Researcher: The target is the NinG protein: MKWSVLNDYLMVSDTQPPYKVCKLLVAGEAHYRASVQGEFICTPVATAKEACGVCERHHQITYPREVA

The starting design is an 80-residue minibinder: NELEGPGRAVLQLSPHERVVVRMDGVPAAIRRELRRRLRRIARRYREPARARAAMIRVLHMFIRLYGVPLRMEIYRRPAQ

Modelled complex:
């Protein structure tokens, strides 16, 4: 899964459906939140890496490659 | 009002807590809609923690939908 940075507060994955990672500053600290198909799939996390990791795990579970 | 400012929404959640949402660089129509939703949340929830959580959800939703920069600042009365 590859990520495109649309701006300083939004990232989108190259998958179908696409995942989004949103960045919100709360009291000066970053809160990232992963979503897909208009629904958030986690509570806010501190880093973009963590939020992207949530998306990657969710994608593997929800749309597994050719399970043998 | 001046406290509301073009780039800020000021929400008084209790005598002890005020939230400021910074909307610098957000188009006017989106700012107006966000203010309306934030004010509704502030009136609906009596507990500041619930109001804040609902506001954070709306802020994330606006970033997801519109790709706009948003920030929340929290001002509380100092602990004793």

Where do they meet?

Modeller: All structures and outcomes here are computed predictions, with no experimental measurement behind them. The site is mostly target strands. On the binder's second helix, I56, L59, H60 and I63 gather around target L24, while R64 reaches target K20, C22, G38 and F40. In the following loop, binder G67 and P69 meet target Y9. The binder's third strand then pairs with the target, through backbone hydrogen bonds from M72 to target L25 and A27.

Researcher: Taking that binder as the baseline, what does H60->W + I63->Y do?

Modeller: The design is predicted to bind far worse. Binder H60 sits among target C22, L24, H31, R33, F40 and P44 and hydrogen-bonds to the H31 backbone, while I63 lies against target Y9, C22 and L24. The edited binder has no reliable placement. The larger rings may overcrowd the site, but their effects cannot be separated.

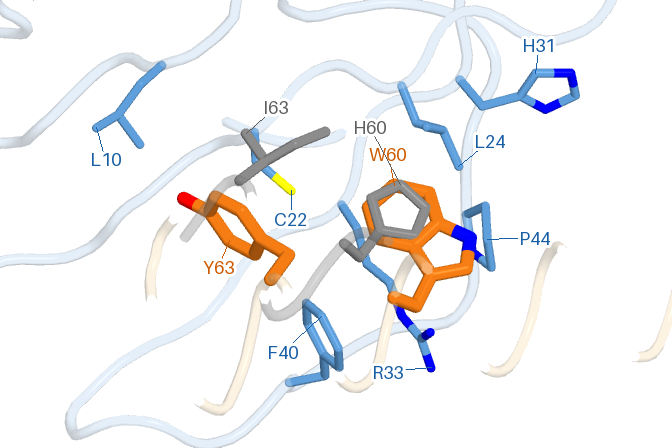
H60->W + I63->Y, with old side chains gray, new ones orange, and target residues including C22, L24 and F40 blue. Throughout, dashed lines are the polar contacts of just the one model drawn; the description keeps to bonds found in a majority of the models.

Researcher: What about R71->Y in the third strand?

Modeller: The modelled interaction gets weaker. Arginine and tyrosine both rest against target L25, so the contacts don't explain the loss. Arginine's charge or flexibility may matter.

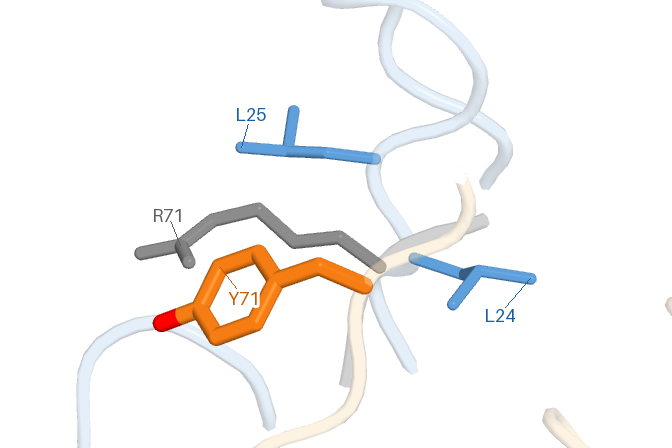
R71->Y beside target L24 and L25.

Researcher: And H60->Q + V68->A?

Modeller: Predicted binding is about the same, so neither edit is kept. Glutamine still contacts target C22, L24, R33 and F40, loses H31 and P44, and hydrogen-bonds to R33. A neutral polar side chain of similar length can apparently stand in for histidine. Binder position 68 grazes target Y9 either way, and the backbone hydrogen bond from binder G67 moves from target Y9 to N7.

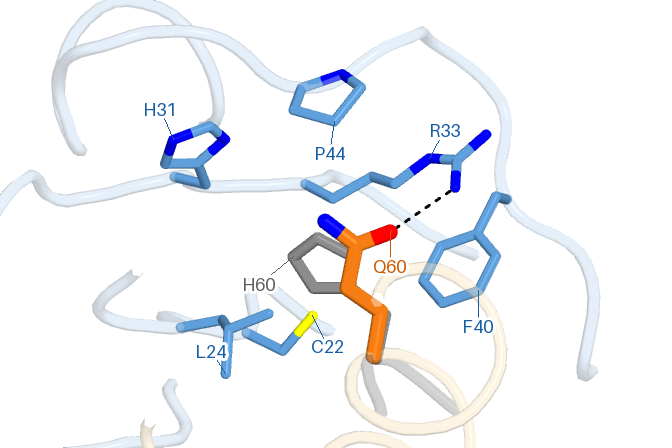
H60->Q among target C22, L24, H31, R33 and F40.

Researcher: How does G67->L + L70->M fare in the loop?

Modeller: The modelled interface deteriorates sharply. Binder G67 hydrogen-bonds to target Y9 through its backbone, and L70 only brushes target L24 and L25. Afterwards, no dependable arrangement emerges. The loop may need glycine's backbone freedom, though neither edit is isolated.

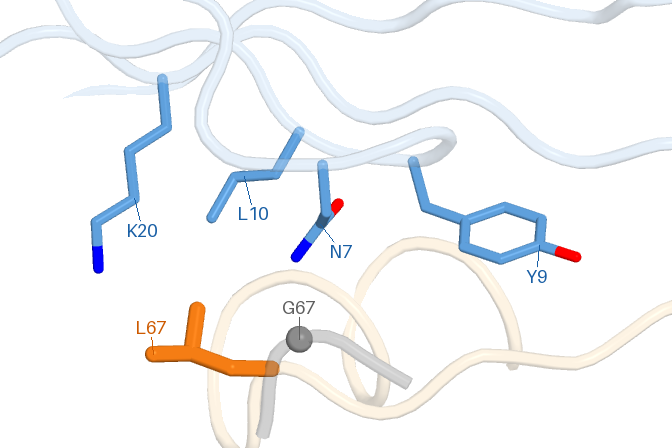
G67->L near target N7, Y9, L10 and K20.

Researcher: What happens with A29->G in the first helix?

Modeller: The modelled interaction is essentially unchanged. Neither residue makes lasting contact with the target, and glycine's tendency to loosen helices has no evident cost here.

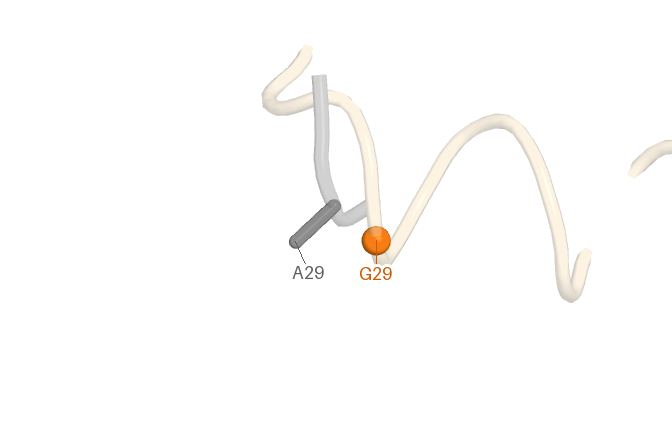
A29->G, with no target residue close enough to draw.

Researcher: And I63->M + M72->L?

Modeller: This pair is predicted to destabilize the complex greatly. Binder M63 retains target Y9, C22 and L24 and adds K23. Binder L72 preserves the backbone bonds to target L25 and A27 and the contact with V26. The contacts leave the loss unexplained, though side-chain shape could matter at either position, since both remain hydrophobic.

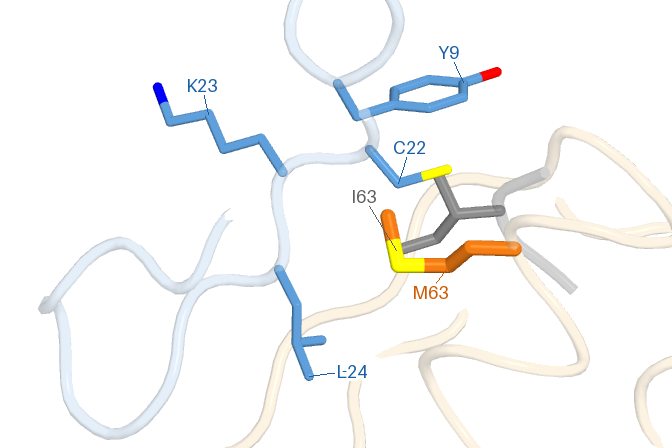
I63->M with target Y9, C22, K23 and L24.

Researcher: What comes of I63->Y + R64->F?

Modeller: The modelled interaction gets much weaker. In the baseline, both residues touch target C22, and R64 also lies against target G38 and F40, with a backbone hydrogen bond to K20. The new contacts are too uncertain to describe. Neighbouring rigid rings may be hard to fit against the target's strands.

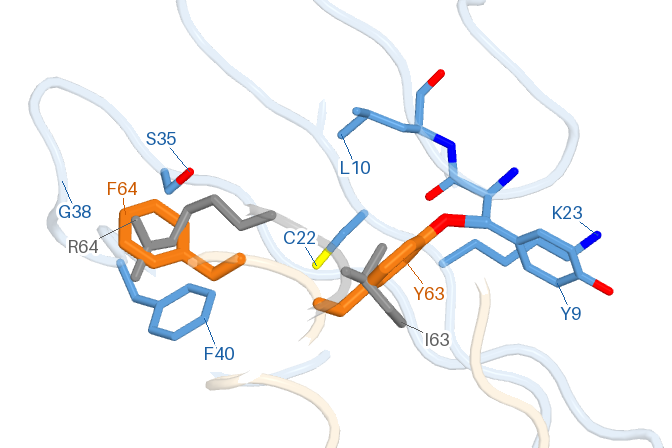
I63->Y + R64->F near target Y9, C22, G38 and F40.

Researcher: How about H60->D + G67->S?

Modeller: Predicted binding is far worse. These positions originally hydrogen-bond to target H31 and Y9 respectively, and the edited binder cannot be placed with confidence. Aspartate would bring a short, charged side chain near hydrophobic target L24 and F40, while serine might restrict the loop. Either could be responsible.

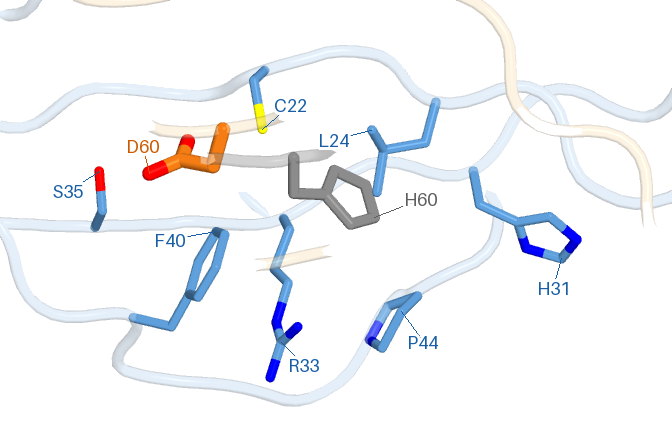
H60->D among target L24, H31, R33 and F40.

Researcher: And H60->Q + G67->T at the same positions?

Modeller: The modelled interface deteriorates. Yet binder Q60 hydrogen-bonds to target R33 as well as the H31 backbone, and T67 keeps the bond to target Y9 while adding contact with L10. Glutamine is tolerated alongside V68->A, so loop strain from the branched threonine is a plausible but unproven cause.

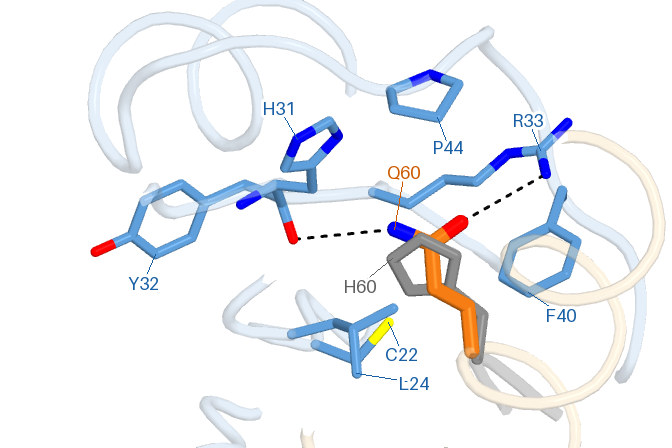
H60->Q with target C22, L24, H31 and R33.

Researcher: What does R57->G + L70->V do?

Modeller: Predicted binding stays about level. Binder position 57 goes from skimming target R33 and F40 to skimming only R33, and position 70 keeps a faint contact with target L24 but loses L25. The bond from binder G67 to target Y9 also disappears, suggesting that it is dispensable.

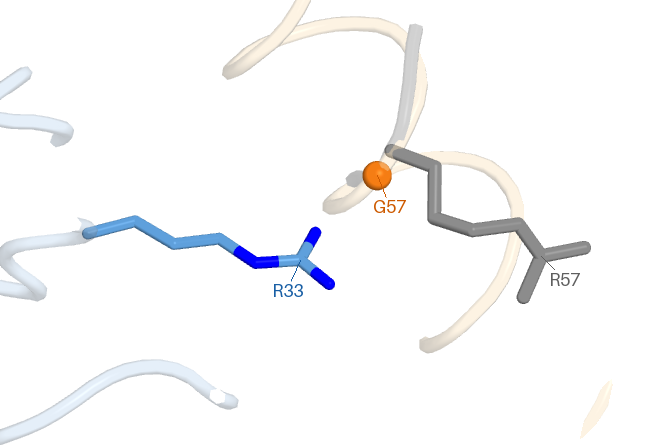
R57->G beside target R33.

Researcher: What about I63->Y + P69->F?

Modeller: The complex is predicted to be much less stable. Both original residues lean on target Y9, and with the replacements no trustworthy binding geometry emerges. The space around that tyrosine may suit compact side chains better than additional aromatic rings.

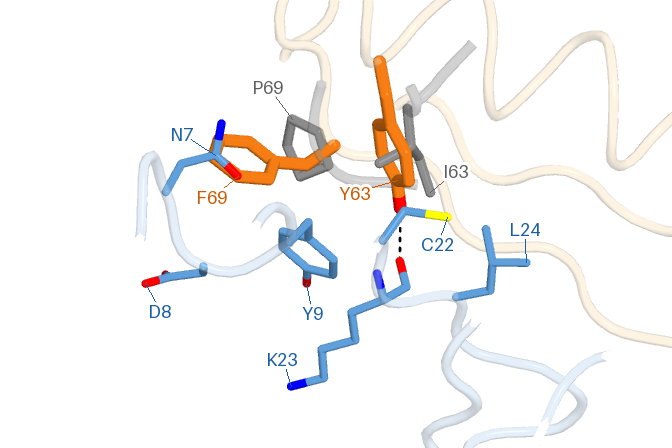
I63->Y + P69->F near target N7, Y9, C22 and L24.

Researcher: And D24->E + R64->T?

Modeller: The modelled interaction gets stronger, and this design becomes the baseline. Binder T64 keeps the backbone bond to target K20 and now nestles against that residue, giving up arginine's contacts with target C22, G38 and F40. Binder G67 loses its bond to target Y9. Binder position 24, in a loop, has no persistent target contact before or after. That makes threonine the likelier contributor, but the edits are not separated, and both carry forward.

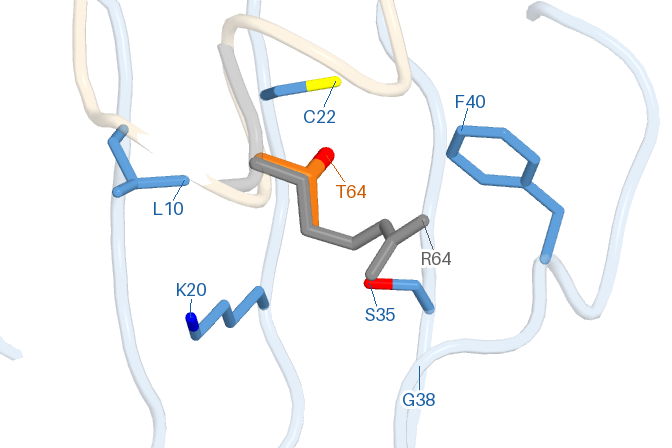
R64->T with target K20, C22, G38 and F40.

Researcher: How does R57->Y fare?

Modeller: It is predicted to bind better, and the edit joins the baseline. Arginine in the preceding baseline contacts target F40, whereas tyrosine lies against both F40 and R33. An aromatic ring can pair favorably with phenylalanine and arginine, and removing a positive charge near target R33 may also help. Glycine removes that charge too, without a gain in its paired design, which suggests that the ring matters.

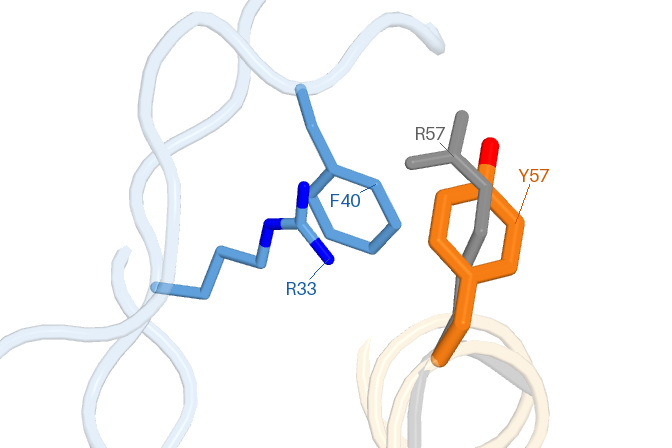
R57->Y beside target R33 and F40.

Researcher: What happens with R32->A + T64->M?

Modeller: The modelled interaction holds steady, and the baseline stays. Binder position 32, on the first helix, has no stable target contact in either form. Methionine keeps the backbone bond to target K20 but exchanges packing there for C22, S35, G38 and F40, with no net benefit for the pair.

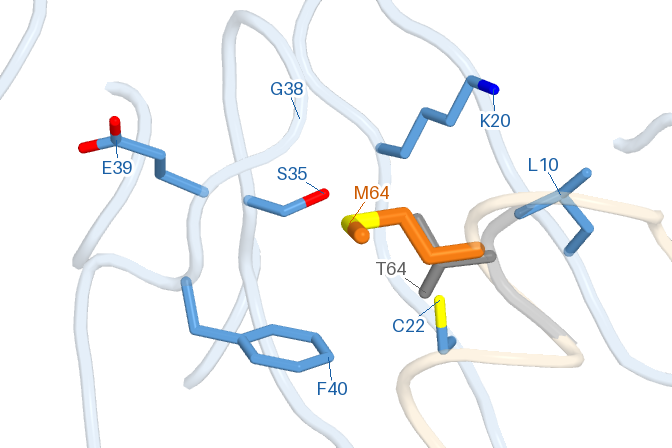
T64->M among target K20, C22, S35, G38 and F40.

Researcher: And I63->Y + V68->F?

Modeller: The modelled interface deteriorates severely. Binder I63 normally fits against target Y9, C22 and L24, with V68 at the fringe of Y9, and the edited binder finds no convincing position. Every design containing Y63 behaves this way, which points to excess bulk or polarity there, although that edit never appears alone.

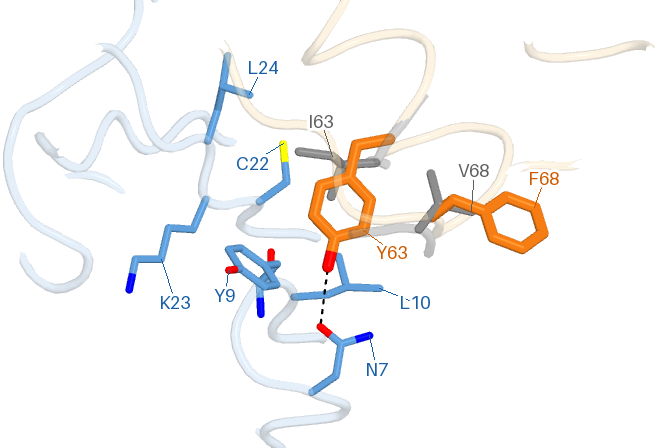
I63->Y + V68->F near target Y9, L10, C22 and L24.

Researcher: What does R32->A do by itself?

Modeller: Predicted binding hardly moves. Neither side chain consistently reaches the target, so this positive charge appears unimportant to the interface.

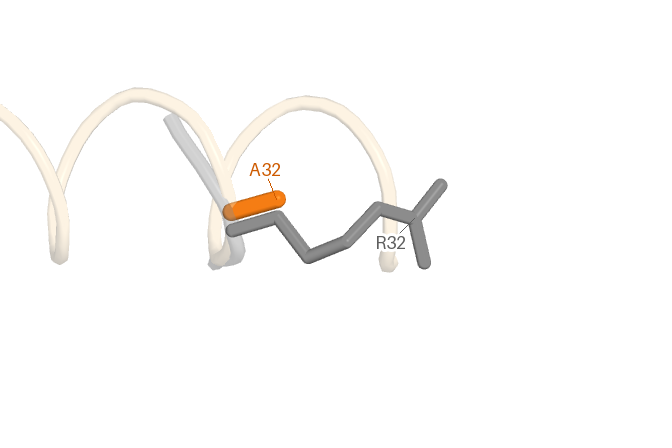
R32->A, with no target residue near enough to show.

Researcher: And H16->R + R32->A?

Modeller: The complex is predicted to be about as stable as the baseline. Binder position 16 is in a loop and, like position 32, makes no sustained target contact with either side chain. Neither edit is kept.

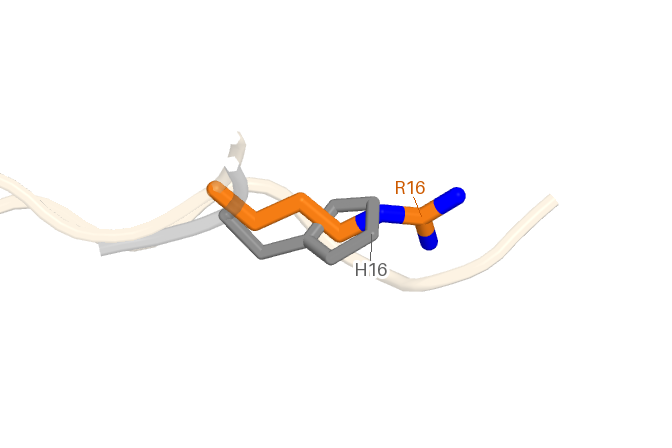
H16->R, with no target residue within drawing range.

Researcher: How about P69->V?

Modeller: That edit is predicted to destabilize the complex. Valine touches target Y9 just as proline does, and binder G67 gains a backbone hydrogen bond to target N7, so lost contacts are no explanation. Proline's ring may hold the loop in a useful shape ahead of the third strand.

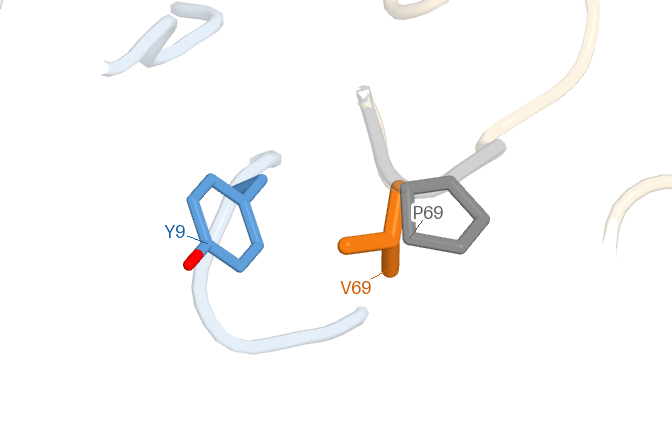
P69->V beside target Y9.

Researcher: What does T64->M do alone?

Modeller: The modelled interaction is comparable, so threonine stays. Methionine trades packing against target K20 for S35, G38 and F40, while the backbone bond to K20 persists. Both uncharged residues seem acceptable despite their different reach.

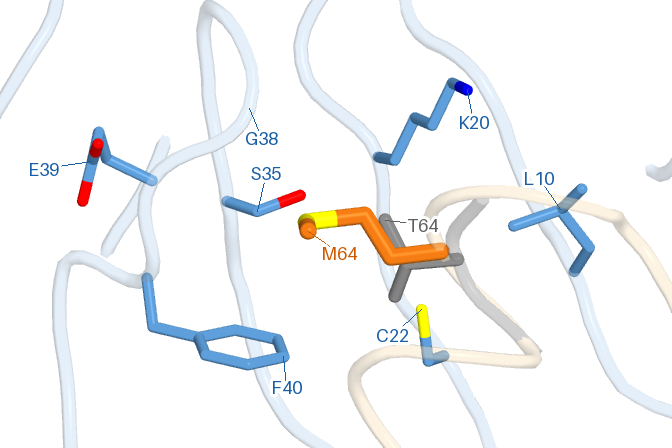
T64->M with target K20, S35, G38 and F40.

Researcher: Which design is best overall?

Modeller: The one carrying D24->E + R57->Y + R64->T, which is predicted to bind far better than the start and has a confidently modelled interface: NELEGPGRAVLQLSPHERVVVRMEGVPAAIRRELRRRLRRIARRYREPARARAAMIYVLHMFITLYGVPLRMEIYRRPAQ

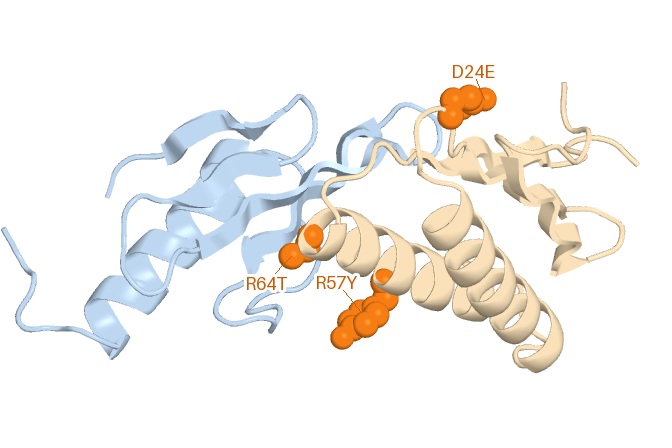
The whole final complex, with the target pale blue, the binder pale orange, and side chains that differ from the start as orange spheres.

Researcher: What does this target want from a binder?

Modeller: The predictions favor a helix presenting hydrophobic I56, L59 and I63 to target L24, with Y57 and M61 against target F40. An aromatic ring suits binder position 57, where it also meets target R33. Position 60 suits a medium-sized hydrogen-bonding side chain, histidine or apparently glutamine. Position 64 accepts threonine or methionine, with its backbone bonded to target K20. Beyond the helix, the predictions favor keeping binder G67 and P69 beside target Y9, R71 against target L25, and M72 paired with the backbone of target L25 and A27.

They disfavor valine at binder position 69 and tyrosine at 71. On the less certain evidence of paired edits, they also disfavor tyrosine at 63, tryptophan or aspartate at 60, replacing G67, and combining I63->M with M72->L. Side-chain fit and loop shape appear to matter more here than simply adding contacts.